# Redesigning a minibinder against a helix-turn-helix DNA binding domain protein

The starting design was a 90-residue helical minibinder that laid its third and fourth helices against a helix-turn-helix DNA binding domain protein. All structures and outcomes here were computed rather than measured, so real binding may differ.

Target sequence: MLSTGATISRTVENLLAIMVSEDRDRLAGSTVRRVYSEKLKALATHLGVSEAYLPRKIQAGTWDAKELDQLAEFFEMWPGDFVPGPGDAETETEKA

Starting design: SMSLEELLAEIKKEVGKEVEEIVKLKDPEEQKKRFKEILKRGNPKGFAPQVVLYIVDAIKEAVSKEKFKELIKILKQAIVEAAAEEAEAQ

Here is the predicted structure of the unmutated complex.
């Protein structure tokens, strides 16, 4: 069974892929890897963590309630969207 | 391992027709269900970001900007739900 943290990290990686696809035309001449790196950098800045730390955080699944709010803001989603389960029927920042 | 272009070409072969069918559906709940099925199929690739990248590229090429925004909201919901459902099944 995947932890709540690992589920959130999978979601973050997939949402970053949406942003990469949205921005490829705007960043003409850039590879997917370069665009992805730029999006990771932006997310790290948004969370207030270093660029080196963010990939480790994703791998470890170490997300707290403040960070879930920051993720929701960054991806323009509701905090409840990052907690696995039915839409808005659950608490906004429920953790396992 | 494969280049990203090679991987996206393989993804297109596997799900390209399905994505084209999904964008033509009228029911958002059915679109979400079908996206979730594609996302879950990618094991051991799991919810591989490359599959999502392909899906978004395909939607971008197939629909207007207004429809794109609607489908992206649906895709985001499918991503969250598929991850939760895979976590429960594991």
């Amino acid at each position: 069974m995947l932890s709540t943290g690992a589920t959130i990290s999978r979601t973050v990686e997939n949402l970053l892929a949406i942003m990469v696809s949205e921005d490829r035309d705007r960043l003409a001449g850039s590879t997917v890897r370069r665009v992805y790196s730029e999006k990771l950098k932006a997310l790290a800045t948004h969370l207030g963590v270093s660029e080196a730390y963010l990939p480790r955080k994703i791998q470890a699944g170490t997300w707290d309630a403040k960070e879930l709010d920051q993720l929701a803001e960054f991806f323009e989603m509701w905090p409840g969207d990052f907690v696995p389960g039915p839409g808005d029927a659950e608490t906004e920042t429920e953790k396992a | 391992s494969m280049s990203l272009e090679e991987l996206l070409a393989e993804i297109k072969k596997e799900v390209g027709k399905e994505v084209e069918e999904i964008v033509k559906l009228k029911d958002p709940e059915e679109q979400k269900k079908r996206f979730k099925e594609i996302l879950k199929r990618g094991n051991p690739k799991g919810f591989a970001p490359q599959v999502v990248l392909y899906i978004v590229d395909a939607i971008k090429e197939a629909v207007s900007k207004e429809k794109f925004k609607e489908l992206i909201k649906i895709l985001k919901q499918a991503i969250v739900e598929a991850a939760a459902e895979e976590a429960e099944a594991q």

The binder's Val52, Leu53, Val56, Leu75 and Ile79 covered a target helix around Ala17, Ile18 and Ser21. At one end of this patch, the binder's Asp57 and Lys60 hydrogen-bonded to Ser21, and Asp57 formed a salt bridge with the target's Arg24. In the other direction, helix 4 ran past the target's Met77, Asp81 and Pro84 toward its N-terminus. Each design below added substitutions to the baseline, meaning the best design so far.

1. Ala83Val changed a helix 4 residue that only grazed the target's Thr7 and Thr11. Computed binding went up, and this became the baseline. Valine rested against Thr7, probably filling space that alanine left open. Elsewhere, the binder's Ile72 reached the target's Ile18, while its Leu4 and Ile79 lost touch with Val32 and Thr11, respectively.

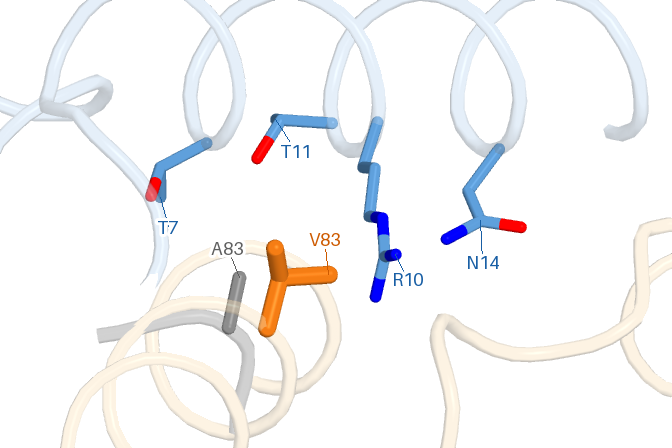
Ala83Val beside the target's Thr7, Arg10, Thr11 and Asn14, with the old side chain in gray, the new one in orange and target residues in blue. Here and below, any dashes link polar atoms that lie close in one sampled model; the text follows the consensus of the predictions, so the two can differ.

2. Val83Gln/Ala87Phe altered the new valine, which lay against the target's Thr7, and an alanine that touched the target's Leu2 and shared a backbone hydrogen bond with it. Computed binding rose again, and both were carried forward. Gln83 kept the Thr7 contact, while Phe87 met the target's Thr4, Thr7 and Pro84. The ring may help by bridging two stretches of the target, though neither substitution was tested alone.

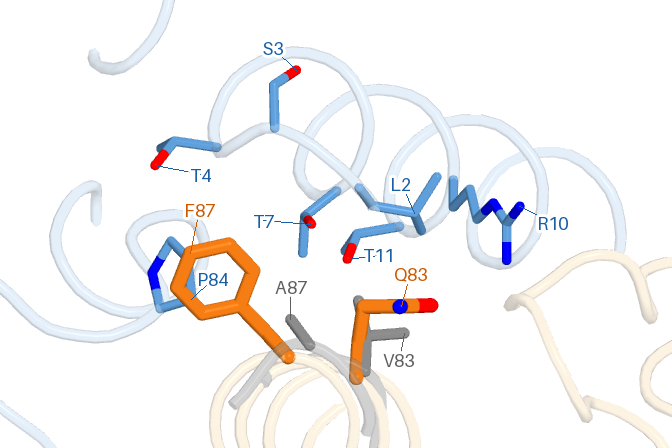
Val83Gln/Ala87Phe near the target's Leu2, Thr4, Thr7 and Pro84, with the old binder laid onto the new pose.

3. Phe47Val/Val80Asn replaced a helix 3 residue that brushed the target's Arg10 and a helix 4 residue that sat against its Met77 and Asp81. Computed binding fell sharply. The model could not place the binder reliably. A polar amide may be awkward beside methionine, and both new residues are mediocre helix formers, but their effects could not be separated.

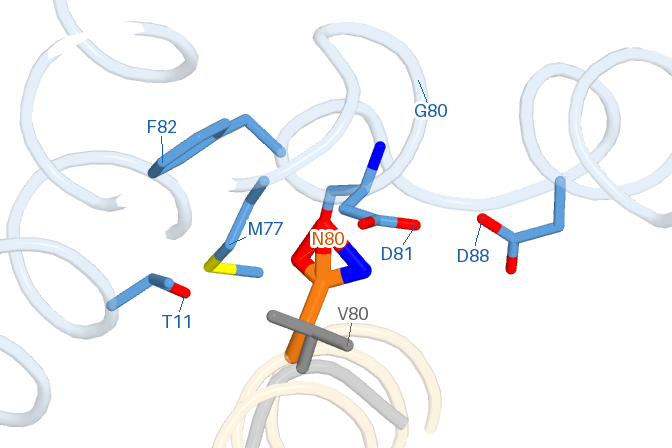
Val80Asn, with the target's Thr11, Met77 and Asp81 nearby.

4. Lys60Leu swapped a helix 3 lysine that hydrogen-bonded to the backbone of the target's Ser21 and lay along Glu22 and the like-charged Arg24. The result was a large drop in computed binding. Leucine still touched Arg24 but could not make the hydrogen bond, and the binder's Asp57 also lost its bond to Ser21. Those polar links apparently mattered more than relief from charge repulsion.

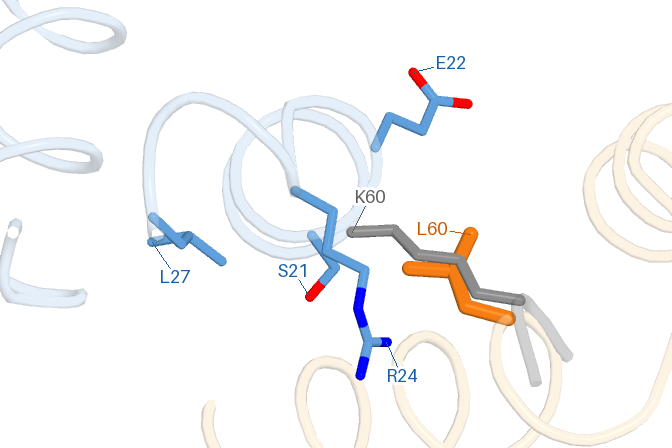
Lys60Leu next to the target's Ser21, Glu22 and Arg24.

5. Val56Gln/Phe87Asp changed the valine covering the target's Ile18 and Ser21, along with the ring lying on its Thr4, Thr7 and Pro84. Computed binding went far down, and no dependable arrangement of the complex emerged. Both substitutions put polar groups where nonpolar side chains had fitted, so either could have been responsible.

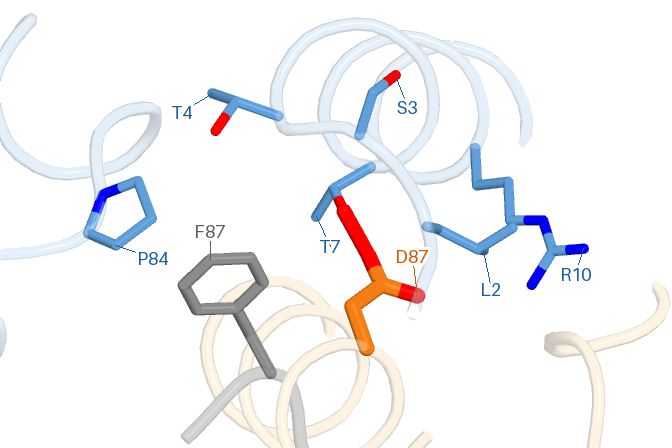
Phe87Asp among the target's Leu2, Thr4, Thr7 and Pro84.

6. Lys60Glu reversed the charge of the residue bonded to the target's Ser21 backbone, near Glu22 and Arg24. This sent computed binding down steeply and left the binder's position uncertain. Pairing with Arg24 might have seemed possible, but glutamate cannot donate a hydrogen bond to a backbone carbonyl, and Glu22 may have repelled it.

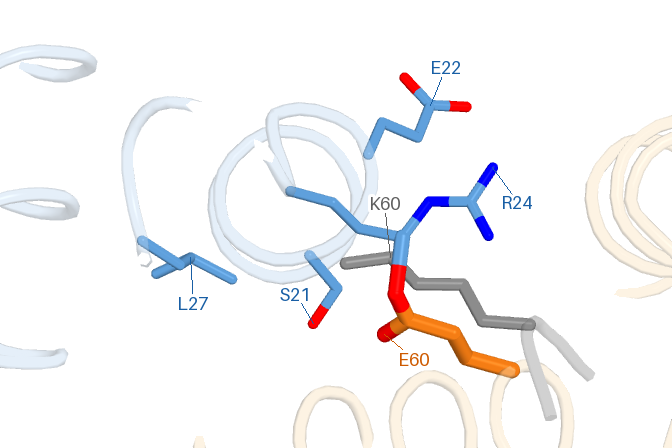
Lys60Glu with the target's Ser21, Glu22 and Arg24.

7. Glu88Val replaced a residue near the end of helix 4 that just reached the target's Gly85. Computed binding went up, giving a new baseline. Valine made only light contact with Gly85 and Pro86, while the binder's Leu4 regained the target's Val32 and its Lys60 was no longer close to Arg24. The local contacts explain little, although removing a negative charge near the target's Asp88 and Glu92 may have helped.

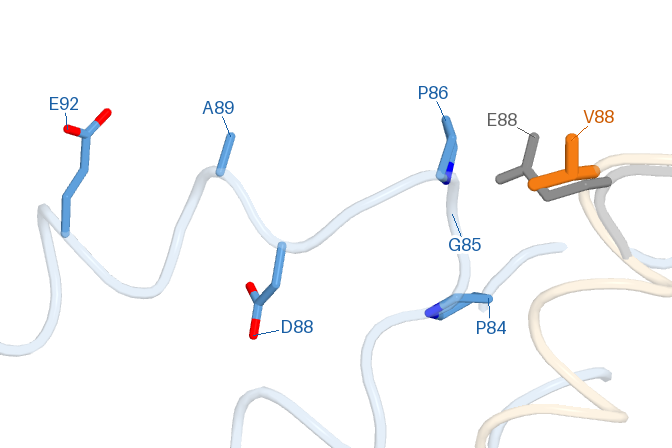
Glu88Val near the target's Gly85, Pro86, Asp88 and Glu92.

8. Pro49Asn changed a proline early in helix 3 that leaned on the target's Glu13. Computed binding declined substantially. Asparagine kept that contact, and the only loss was between the binder's Leu4 and the target's Val32, which hardly accounts for the drop. Proline's rigidity may have helped set the helix in place.

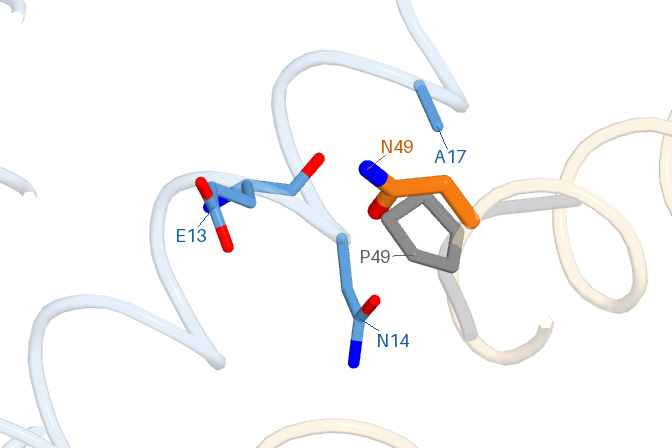
Pro49Asn facing the target's Glu13, Asn14 and Ala17.

9. Phe47Leu/Val80Ala revisited the phenylalanine skimming the target's Arg10 and the valine against its Met77 and Asp81. Up went computed binding, and both substitutions joined the baseline. Leu47 had no consistent target contact, and Ala80 retained only Asp81, so added contact was not the explanation. Leucine and alanine suit helices better than the valine and asparagine of design 3, which may account for the contrast.

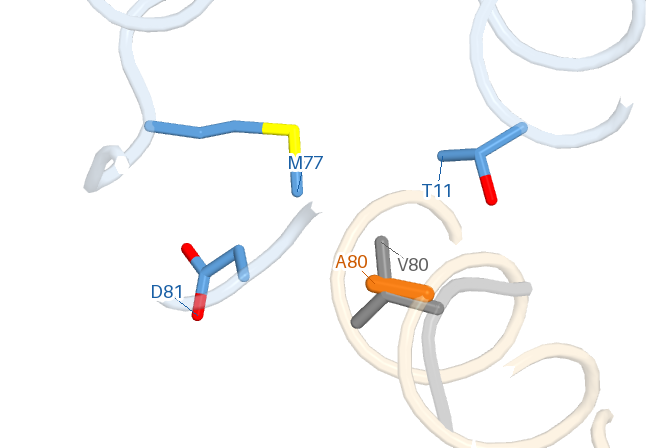
Val80Ala beside the target's Thr11, Met77 and Asp81.

10. Lys60Tyr/Gln77Lys replaced the lysine, which now formed a salt bridge with the target's Asp25 as well as its Ser21 bond, and a helix 4 glutamine hydrogen-bonded to the target's Asp81. Computed binding dropped a long way. Tyr60 hydrogen-bonded to Asp25 and Lys77 made a salt bridge with Asp81, but the binder's Leu53, Asp57 and position 60 all lost links to Ser21. The new pairings apparently did not make up for that.

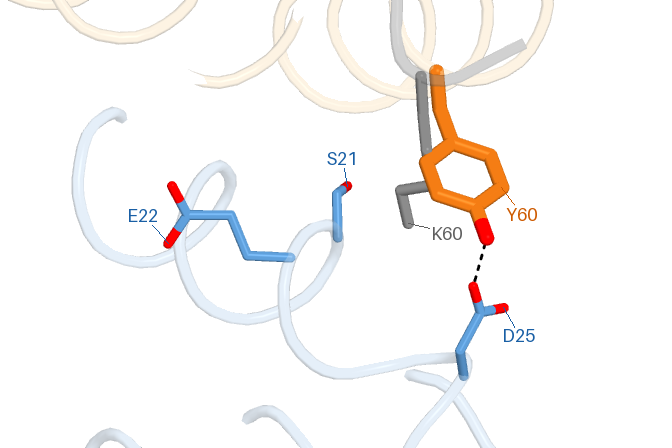
Lys60Tyr alongside the target's Ser21, Glu22 and Asp25.

11. Pro49Gly/Ala84Arg changed the proline, now lightly touching the target's Asn14 and Ala17, and a helix 4 alanine resting on the target's Pro84. A steep fall in computed binding followed. Arg84 hydrogen-bonded to the backbone of the target's Asp81 and touched its Val83 and Pro84, while the binder's Phe87 lost contact with Ser3. Glycine may have loosened helix 3, in keeping with design 8, or arginine may have crowded the interface.

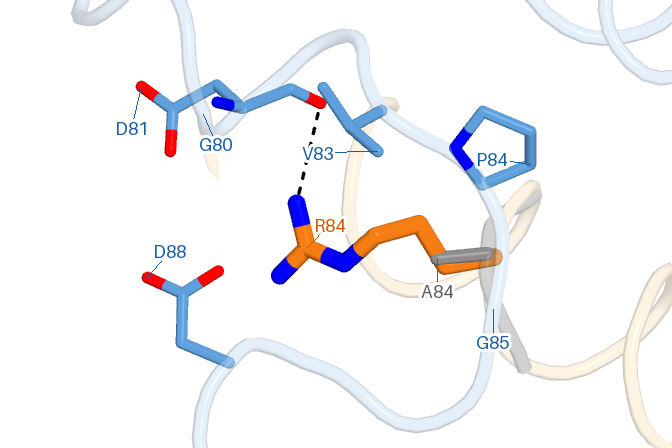
Ala84Arg near the target's Asp81, Val83 and Pro84.

12. Lys60Tyr, on its own, replaced the side chain linking the target's Ser21 backbone and Asp25. Computed binding went down heavily, and the model found no convincing placement. Tyrosine was thus enough to cause a large loss without Gln77Lys, probably because a bulky neutral ring cannot stand in for a flexible, positively charged chain.

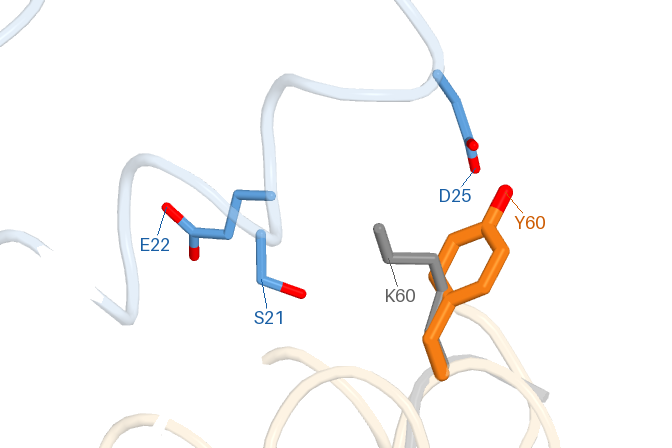
Lys60Tyr near the target's Ser21, Glu22 and Asp25, with the variant laid onto the earlier design's pose.

13. Lys45Leu altered a helix 2 residue with no lasting contact to the target. Computed binding went down. Leucine made no steady contact either, and the binder's Leu4 left the target's Val32. The contacts offer no clear reason, and the effect may have come through the binder's own fold.

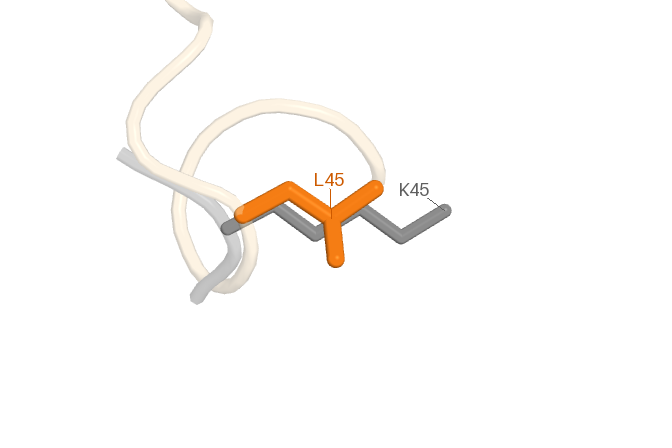
Lys45Leu, with no target residue close enough to be drawn.

14. Leu53Lys/Lys60Tyr exchanged the leucine covering the target's Ala17, Val20 and Ser21, together with the lysine bonded to Ser21 and Asp25. The pair lowered computed binding. Lys53 gave up the leucine's contacts and sat near the target's positive Arg24, a likely source of repulsion. Tyr60 found no steady partner, and the binder's Asp57 lost its Ser21 bond. Why the decline was smaller than with Lys60Tyr alone is unclear.

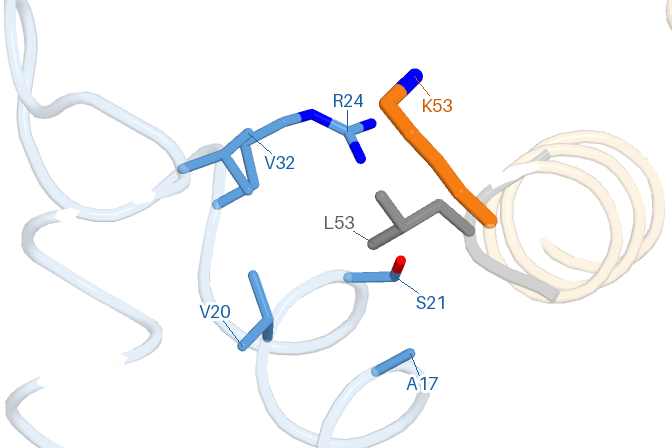
Leu53Lys among the target's Ala17, Val20, Ser21 and Arg24.

15. Leu53Lys/Gln77Lys changed the same leucine over the target's Ala17, Val20 and Ser21, plus the glutamine bonded to its Asp81. Computed binding ended up far below the baseline's. Lys77 again formed a salt bridge with Asp81, but Lys53 only skimmed Ser21, and the binder's Asp57 lost its hydrogen bond there. Uncovering the nonpolar patch is a plausible cause, though neither substitution was isolated.

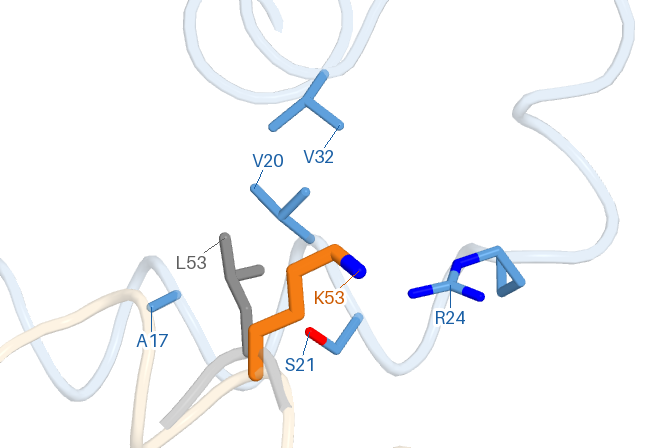
Leu53Lys by the target's Ala17, Val20, Ser21, Arg24 and Val32.

16. Lys26Glu/Lys60Tyr changed a loop residue with no regular target contact and the lysine that held the target's Ser21 and Asp25. Computed binding sank markedly, with no reliable position for the binder. Lys60Tyr had done the same by itself, so this said little about Lys26Glu.

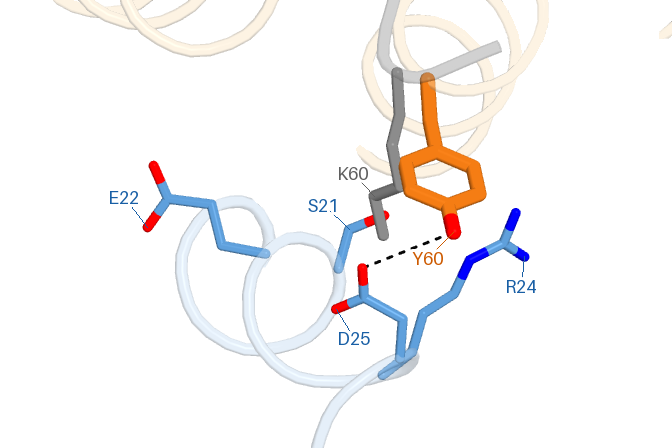
Lys60Tyr with the target's Ser21, Glu22, Arg24 and Asp25.

Design 9 was the best overall, carrying Phe47Leu/Val80Ala/Ala83Gln/Ala87Phe/Glu88Val relative to the start. Its computed binding was far higher than the starting design's, and its interface was predicted with confidence.

Final design: SMSLEELLAEIKKEVGKEVEEIVKLKDPEEQKKRFKEILKRGNPKGLAPQVVLYIVDAIKEAVSKEKFKELIKILKQAIAEAQAEEFVAQ

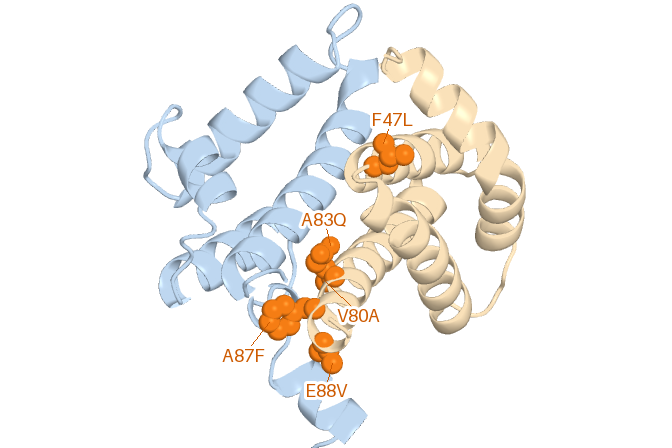
The final complex, with the target in pale blue, the binder in pale orange and side chains that differ from the start as orange spheres.

The predictions favor a binder that covers the target's Ala17, Ile18 and Val20 with nonpolar side chains, here Val52, Leu53, Val56, Ile72, Leu75 and Ile79. Beside that patch, they favor the binder's Asp57 bonding to Ser21 and Arg24, and its Lys60 reaching the Ser21 backbone and Asp25. Along the binder's helix 4, the preferred combination was small residues at 80 and 84, glutamine at 83 against the target's Thr7 and Arg10, an aromatic ring at 87 between the target's N-terminus and Pro84, and valine rather than glutamate at 88.

The predictions argue most clearly against replacing the binder's Lys60, where leucine, glutamate and tyrosine each did much worse, and they also favor keeping Pro49 and Lys45. Polar or charged replacements at binder positions 53, 56 and 87 look risky, though these were tried only in pairs. A new salt bridge to the target's Asp81 did not raise computed binding in designs that also lost hydrogen bonds to its Ser21.